Mutating an antibody Fv against a DUF3846 domain-containing protein from Lentisphaerota

Target, possibly a single domain of the protein (residues written without a prefix): MRGIKINPADRTITEVDVPNPNKSLQGLYDLIGCDLVQLVELDRGIILCCDEEGKLKPVTGAFTFFGNEELVIAGNAVILGGDASRFGKLHENIASFDMIVQWVAPEDVPEPKITLIPLAEERI

Starting Fv (H: for heavy and L: for light, each chain numbered sequentially): VH: EVKLEESGGGLVQPGGSMKLSCATSGFTFEFLYIDWVRQSPEKGLEWVAEIESIFSGSATYYAESVKGRFTISRDDSKRRVYLQMNTLRAEDTGIYYCTGRIIFNYDVDYWGQGTLVTVSA VL: DVVMTQTPLSLPVSLGNQASISCRSSQSLVGLDGNNYLHWYLQKPGQSPKLLIYKASKRASGVPDRFSGSGSGTDFTLKISRVEAEDLGVYFCSQNFHFPNTFGSGTKLEIK

Backbone model:
């Protein structure tokens, strides 16, 4: 299945073939370099697949779209088409993604937000 | 800020044709999604048609009620989107809004002032 | 098509009081990313609709904090904590998760 891989460590954007992503996430795990994938719908028909734990690991590179500081992706990502229920082919051109991706230095990546609700606070 | 201005509405007889125009400004046209949404007292707000951004390949989509009768198109050099409406029916009467949004950005959309289309014998 | 059901259809309220508007969808609006693709619009008299709340709970630019959205899946609520005269008009919910985009029938907010 045609997709686009973003590699922020190398600052490259390339076309990739993702093996059967609707049947197995293994192709995405291999291309991203993770064992837990997060899905982000960037727009209708455009799904970003990234490492859900990318900010919890040593960050070698990161990126965002349109300079959006609320969505900074650490590590490799793969963009596929489809919708929230089923992956499909990505039709967009690589050159189009070059215009909107901004690289983020590892030191500028926001810390991951982990929120715990302690049961003791609810009783106080 | 994206600005949208509709024009071309008016009175037309059933079975007639009309072409609406949407002038866009204030952002890079290549990244704009443009939709037509109409409003009538009987049906309220009703999505009509969309043309995707040039970035996304300019695919077009239509509501079932207008498919085969309406055609959405764009002129990139003029930064305009058009809605060609053929075989007009009384139920097509309403205020037609041109709406716009930027790709990857669901948190802002922009609406024009609307143009009135009246389909009456 | 996803049916968007708003209640009430008319909501008389005294200035300074809270208003609450419900929207229900015939299908879930939750994407794989966990977002709810439910949006609220306000159409003031003689004006076009303007985005008020997007993705169920996020205020659009320039929208006062007295407006808040909540809910998930199929059940959503818009609240106005202290109604002001400029808040009068018709409120619409909409969804853009399932093709085609659909709108609620509207709730007219008016002074008691």
């Amino acid at each position: 299945m045609r997709g686009i891989k973003i590699n922020p460590a190398d600052r490259t954007i390339t076309e990739v073939d993702v093996p059967n992503p609707n049947k197995s996430l293994q192709g995405l795990y291999d291309l991203i370099g993770c064992d837990l994938v997060q899905l982000v719908e960037l727009d209708r028909g455009i799904i970003l697949c990234c490492d859900e734990e990318g900010k919890l690991k040593p960050v070698t590179g990161a990126f965002t779209f349109f300079g959006n500081e609320e969505l900074v992706i650490a590590g490799n990502a793969v963009i596929l088409g489809g919708d929230a229920s089923r992956f499909g082919k990505l039709h967009e051109n690589i050159a189009s993604f070059d215009m909107i991706v901004q690289w983020v230095a590892p030191e500028d990546v926001p810390e991951p937000k982990i929120t715990l609700i302690p049961l003791a606070e609810e009783r106080i | 800020e994206v600005k949208l201005e509709e024009s071309g509405g008016g009175l037309v007889q059933p079975g007639g044709s009309m072409k609406l125009s949407c002038a866009t400004s204030g952002f890079t046209f290549e990244f704009l999604y443009i939709d037509w949404v109409r409003q009538s007292p009987e049906k309220g707000l009703e999505w009509v048609a969309e043309i995707e951004s040039i970035f996304s390949g300019s695919a077009t989509y239509y509501a079932e009620s207008v498919k085969g009768r309406f055609t959405i198109s764009r002129d990139d050099s003029k930064r305009r989107v058009y809605l060609q409406m053929n075989t007009l029916r009384a139920e097509d009467t309403g205020i037609y809004y041109c709406t716009g949004r930027i790709i990857f950005n669901y948190d802002v959309d922009y609406w024009g002032q609307g143009t009135l289309v009246t389909v009456s014998a | 098509d996803v049916v968007m059901t708003q209640t009430p259809l008319s909501l008389p309220v005294s200035l300074g009081n809270q208003a609450s508007i419900s929207c229900r969808s015939s299908q879930s609006l939750v994407g794989l990313d966990g977002n709810n693709y439910l949006h609220w619009y306000l159409q003031k008299p003689g004006q076009s609709p303007k985005l008020l709340i997007y993705k169920a709970s996020k205020r659009a630019s320039g929208v006062p904090d007295r407006f808040s959205g909540s809910g998930s899946g199929t059940d959503f609520t818009l609240k106005i904590s202290r109604v002001e005269a400029e808040d009068l008009g018709v409120y619409f919910c909409s969804q853009n998760f399932h093709f085609p985009n659909t709108f609620g029938s509207g709730t007219k907010l008016e002074i008691k």

All structures here are computed, so every effect on binding is a prediction and none is a measurement.

Problem 1. Each round is compared with the parent sequence, the best design so far. What does H:S56->A in CDR-H2 do?

Solution. It is predicted to be damaging. The serine hydrogen-bonds to the target's E92, and alanine has no hydroxyl to do so. That loss is a likely cause, although the mutant's placement is too uncertain to confirm it.

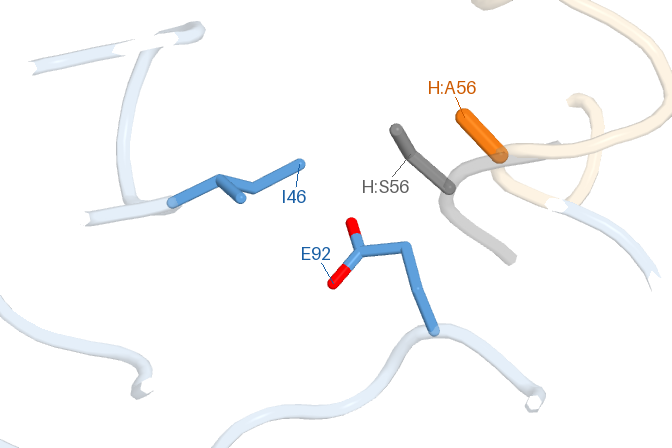
H:S56->A near I46 and E92, with the old side chain gray, the new one orange and target residues blue. Each close-up shows one of several predicted models, with close polar atoms joined by dashes; only those that persist from model to model count as bonds in the text.

Problem 2. How does H:F31->A in CDR-H1 fare?

Solution. The mutant is less likely to bind, by the model. The phenylalanine rests against F66, M99 and I100, a hydrophobic patch that a methyl group probably cannot cover. No reliable complex emerges for the alanine.

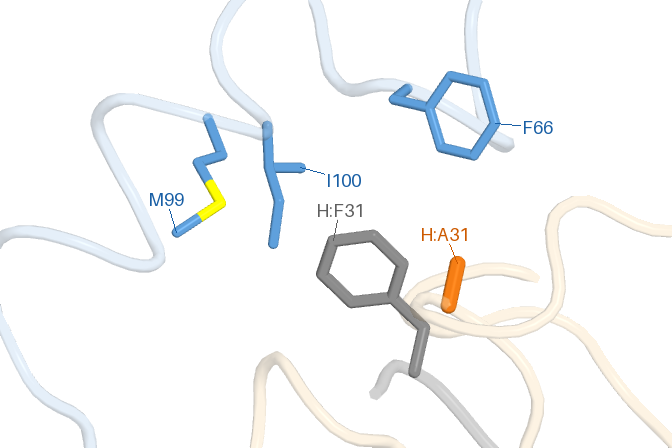
H:F31->A with target residues F66, M99 and I100.

Problem 3. What follows from H:F55->I in CDR-H2?

Solution. The Fv is predicted to bind worse. H:F55 lies against E92 and the helical residues S96, F97 and I100. Isoleucine is also hydrophobic, so the broad, flat ring may be what matters, but the mutant's own contacts cannot be trusted.

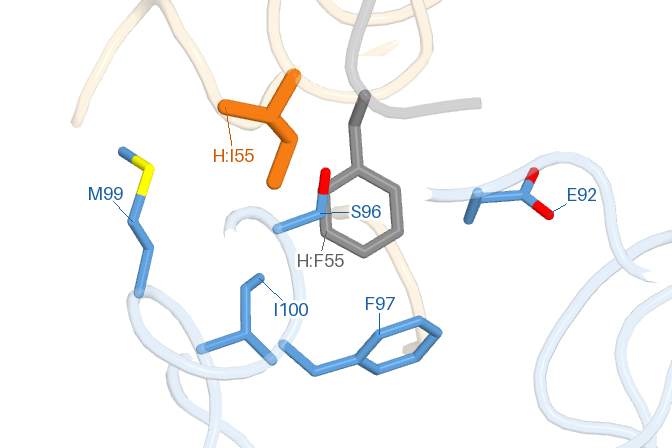
H:F55->I with E92, S96, F97, M99 and I100.

Problem 4. What is the effect of L:L38->P in CDR-L1?

Solution. It is predicted to be advantageous, and the mutant becomes the parent sequence. Neither residue keeps a consistent contact with the target. Elsewhere, L:L32 leaves A84 and gains I47 and F87, while H:E52 loses its salt bridge to R44. Proline restricts the backbone, so it may act indirectly by reshaping the loop that carries L:L32.

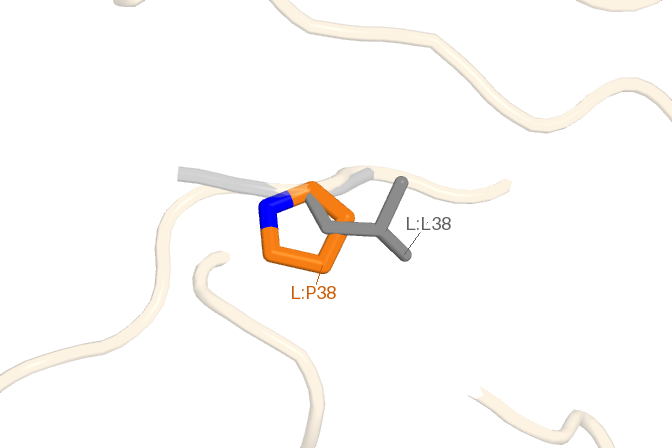
L:L38->P, with the old binder laid onto the new pose and no target residue near enough to draw.

Problem 5. How does the Fv respond to L:G31->I in CDR-L1?

Solution. Predicted binding is worse. Glycine only grazes A84, whereas isoleucine presses against both A84 and E41. However, L:L32 returns to A84 and loses R86 and F87, and H:Y106 loses its hydrogen bond to the R44 backbone. The added bulk seems to displace more useful contacts than it makes.

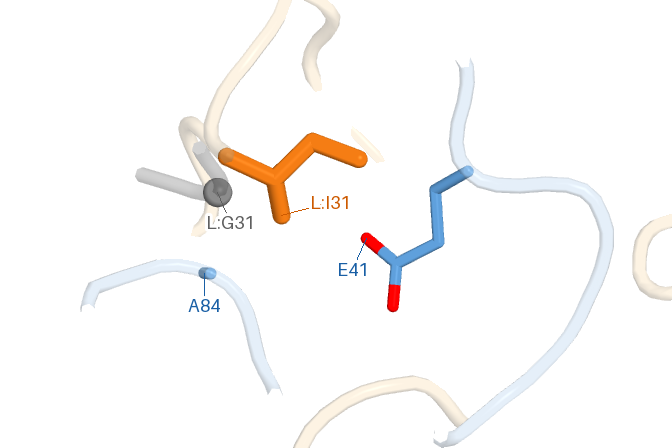
L:G31->I beside E41 and A84.

Problem 6. What happens with H:R101->Q in CDR-H3?

Solution. The mutation is predicted to be severely damaging. The arginine forms a salt bridge with D43, despite lying near the similarly charged R44. Neutral glutamine would remove both the attraction and the repulsion, so the attraction appears to count for much more. The model cannot place this mutant with confidence.

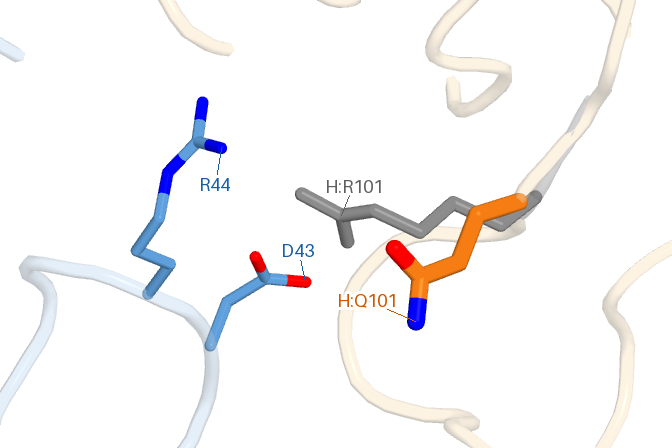
H:R101->Q with D43 and R44, the mutant laid onto the earlier design's pose.

Problem 7. Where does L:N101->D in CDR-L3 lead?

Solution. It makes the Fv far less likely to bind, by the model, and leaves no dependable pose. The asparagine hydrogen-bonds to R44, so an aspartate might seem well suited to the arginine. But H:E50 already pairs with R44, and another negative charge may be costly there, as may losing the amide's hydrogen-bond donor. The contacts do not settle which.

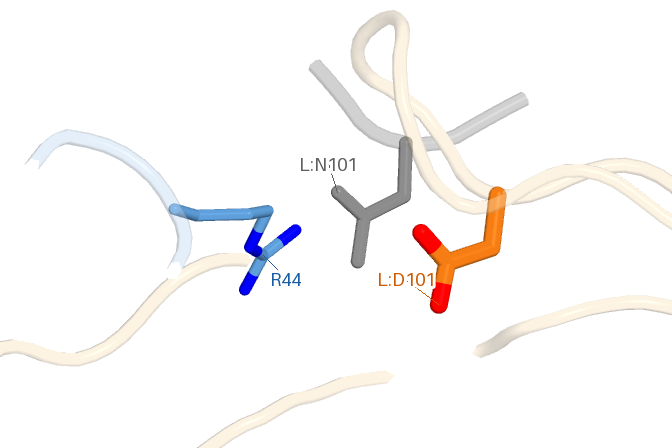
L:N101->D next to R44.

Problem 8. What does H:F31->M in CDR-H1 do?

Solution. The mutant is predicted to bind far worse. Methionine is hydrophobic and much larger than the alanine tried earlier, yet it too yields no credible complex. The patch of F66, M99 and I100 may favor a rigid ring over a flexible chain.

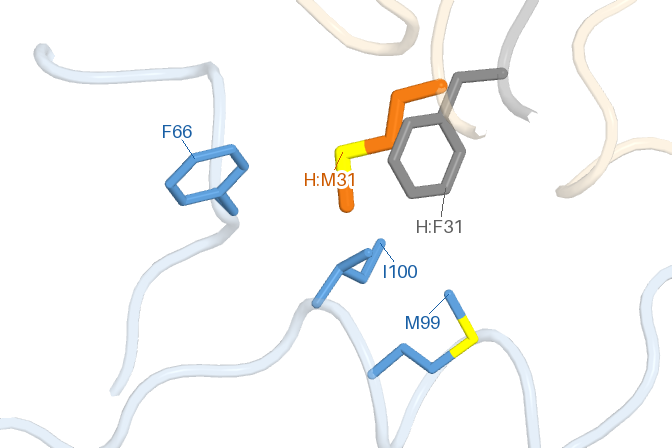
H:F31->M with F66, M99 and I100.

Problem 9. How does L:F99->L in CDR-L3 compare with the parent sequence?

Solution. It is predicted to be advantageous and is carried forward alongside L:L38->P. Phenylalanine has no lasting target contact here, while leucine brushes R44. The smaller side chain may fit better beside the arginine, though so faint a contact hardly explains the gain.

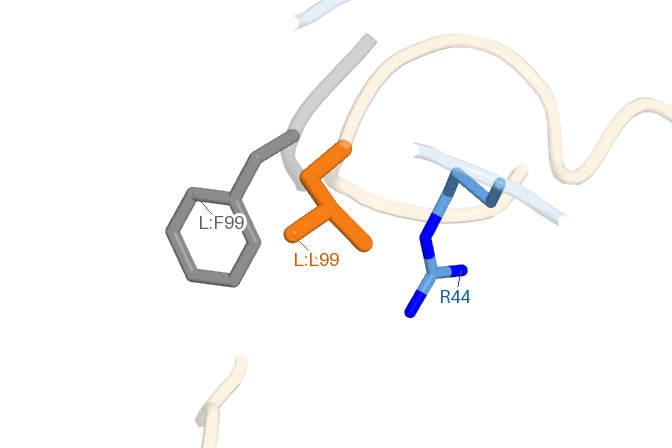
L:F99->L near R44.

Problem 10. What does H:S56->A do in this updated parent sequence?

Solution. Once again the Fv is predicted to bind worse. Serine both hydrogen-bonds to E92 and sits snugly against it, whereas alanine keeps only a glancing contact. This time the mutant can be placed, and it supports the inference that the hydroxyl is what holds the glutamate.

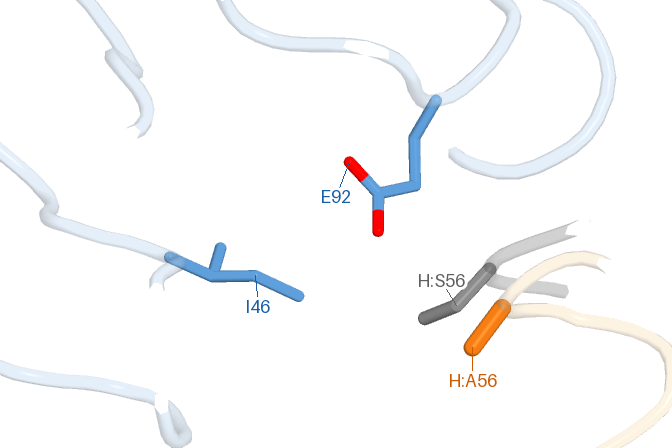
H:S56->A with I46 and E92.

Problem 11. What is the result of H:F55->N in CDR-H2?

Solution. The model finds the mutant far less likely to bind and gives it no trustworthy placement. The parent's ring covers E92, S96, F97 and I100, and its backbone hydrogen-bonds to S96. A small polar amide is probably a poor cover for this partly nonpolar surface. Together with the isoleucine result, this suggests that both hydrophobicity and shape count.

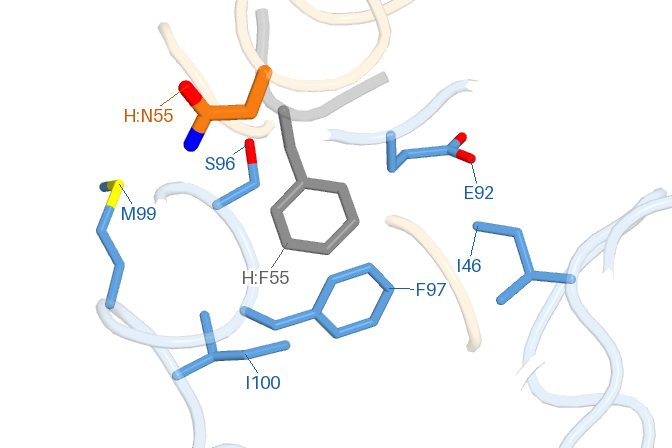
H:F55->N, laid onto the earlier design's pose, with E92, S96, F97 and I100 among the target residues.

Problem 12. How does H:I102->F in CDR-H3 fare?

Solution. It is predicted to be tolerated, with no clear gain or loss, and the parent sequence stays as it is. Both side chains make only marginal contact with D43. This position seems to lie at the fringe of the interface, where a larger ring finds little to engage.

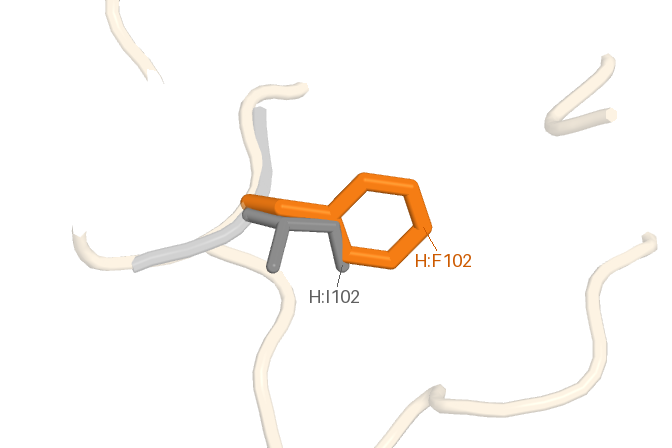
H:I102->F, with no target residue close enough to draw.

Problem 13. What does H:F31->M do now that the parent sequence carries L:F99->L?

Solution. It is predicted to be damaging, though by a smaller margin than in round 8. Methionine keeps F66 and I100 but loses M99, and a new contact between L:F97 and E41 does not compensate. Incomplete coverage of the hydrophobic patch would fit both the methionine and the alanine results.

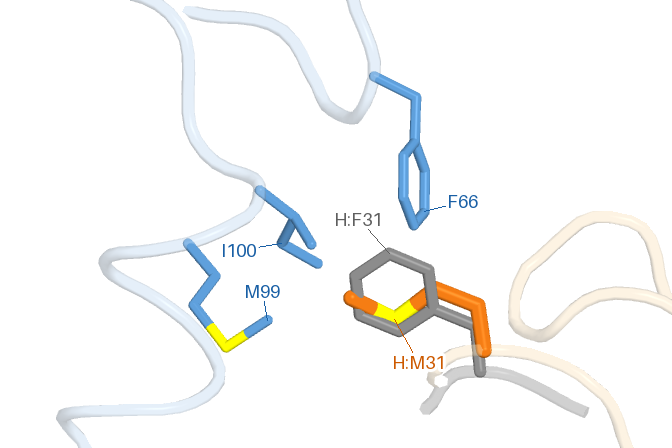
H:F31->M beside F66, M99 and I100.

Problem 14. What is the effect of L:N96->R in CDR-L3?

Solution. The Fv is predicted to bind better, and this mutation joins the parent sequence. Asparagine only skims R44, whereas the new residue hydrogen-bonds to it through its own backbone. The arginine side chain shows no salt bridge to the target, so it may help by positioning the loop. The contacts leave the role of its charge unexplained.

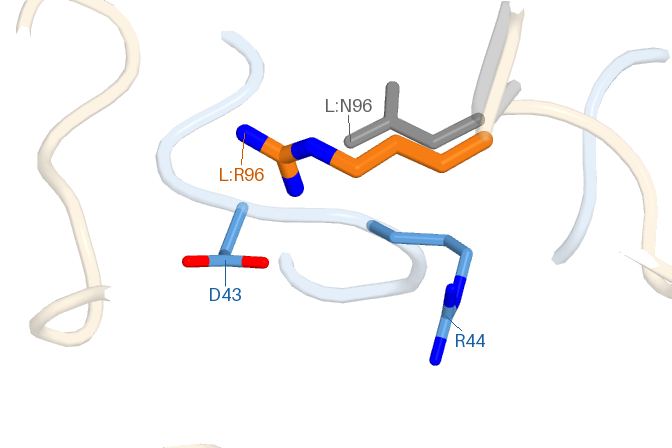
L:N96->R with D43 and R44.

Problem 15. What follows from H:F104->Y in CDR-H3?

Solution. The mutant is less likely to bind, by the model. Phenylalanine nestles among L42, D43, I46, F65, F66 and I100, and its backbone hydrogen-bonds to D43. Tyrosine keeps L42, F65 and I100 but loses the others, and its backbone bonds to L42 and N68 instead.

The disturbance spreads. H:F55 gives up E92, F97 and I100 for M99, H:F27 reaches F66, and H:E52 comes close to the like-charged E92. The largely hydrophobic pocket probably cannot take a hydroxyl without the heavy chain shifting.

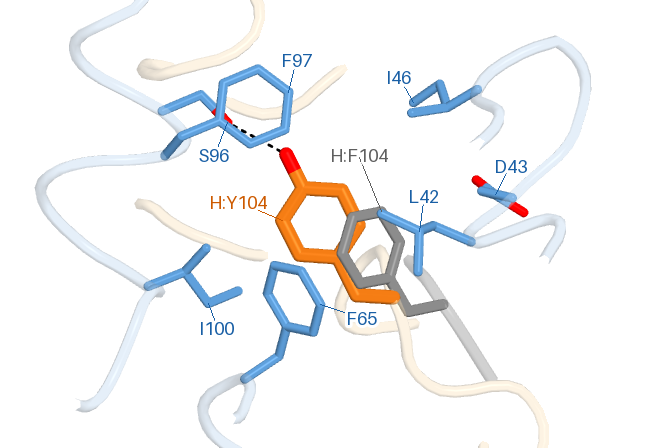
H:F104->Y among target residues including L42, D43, I46, F65 and I100.

Problem 16. How does the Fv respond to L:Y37->I in CDR-L1?

Solution. Worse binding is predicted. Tyrosine leans on E41, which the shorter isoleucine does not consistently reach. L:D33 now crowds that glutamate, bringing acid against acid, and L:R96 loses its backbone hydrogen bond to R44. The ring may therefore support its neighbors as well as touching the target.

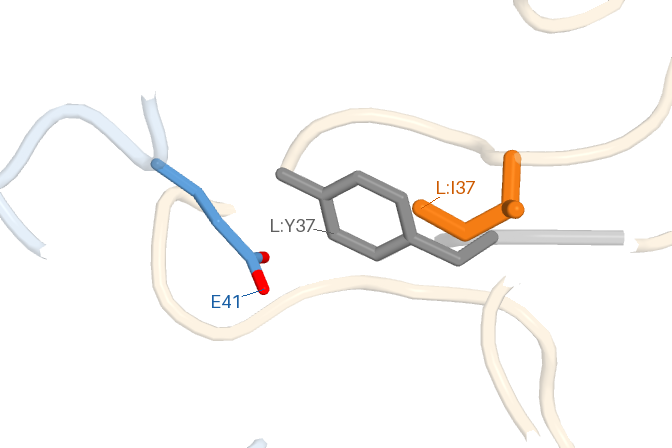
L:Y37->I near E41.

Problem 17. What happens with L:L32->N in CDR-L1?

Solution. It is predicted to be damaging. Leucine fits against I47, S85, R86 and F87. Asparagine keeps only I47 of these, adds A84, and forms hydrogen bonds from its own backbone to E41 and to the backbone of D83.

Elsewhere, L:D33 gains V40 and E41, and H:F104 trades F66 for F97. The hydrogen bonds of H:F55 to S96 and of H:Y106 to R44 disappear. The new polar contacts apparently do not repay the lost nonpolar packing and the rearrangement.

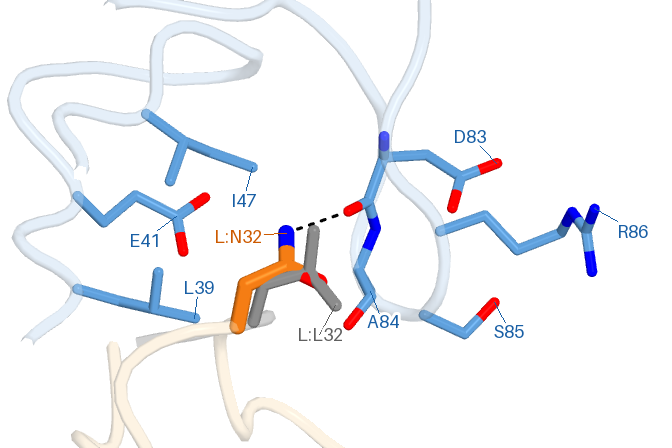
L:L32->N with surrounding target residues including E41, I47, D83, A84, S85 and R86.

The best design overall carries L:L38->P/L:N96->R/L:F99->L. It is predicted to bind far better than the starting Fv, with moderate confidence in the modelled interface.

Its sequence: VH: EVKLEESGGGLVQPGGSMKLSCATSGFTFEFLYIDWVRQSPEKGLEWVAEIESIFSGSATYYAESVKGRFTISRDDSKRRVYLQMNTLRAEDTGIYYCTGRIIFNYDVDYWGQGTLVTVSA VL: DVVMTQTPLSLPVSLGNQASISCRSSQSLVGLDGNNYPHWYLQKPGQSPKLLIYKASKRASGVPDRFSGSGSGTDFTLKISRVEAEDLGVYFCSQRFHLPNTFGSGTKLEIK

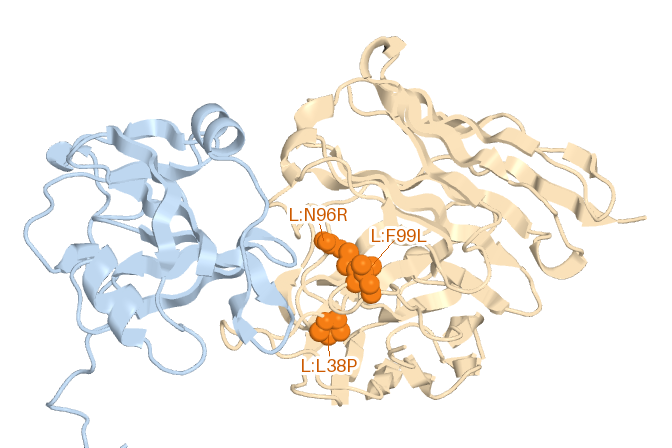
The whole final complex, with the target pale blue, the binder pale orange and side chains that differ from the start as orange spheres.

On this target, the predictions favor phenylalanines over the hydrophobic surface: H:F31 on F66, M99 and I100, H:F55 along S96, F97 and I100, and H:F104 in the pocket lined by L42, I46, F65 and F66. On the light chain, they favor a nonpolar L:L32 against I47 and F87, a glycine before it, and the ring of L:Y37 against E41.

The polar contacts they favor are a positive H:R101 for D43, the hydroxyl of H:S56 for E92, and a neutral amide at L:N101 for R44. H:E50 also pairs with R44, although no round tests it. The predicted gains come from the light-chain loops, where L:P38 seems to act indirectly, L:R96 offers R44 a backbone hydrogen bond, and L:L99 ends up resting against that same arginine.

The predictions disfavor swapping the contact rings for smaller or more flexible side chains, adding a hydroxyl to H:F104, replacing L:G31 with a bulky residue or making L:L32 polar. They also count against removing the hydroxyl of H:S56, neutralizing H:R101 or putting an acid at L:N101, even though it sits beside an arginine.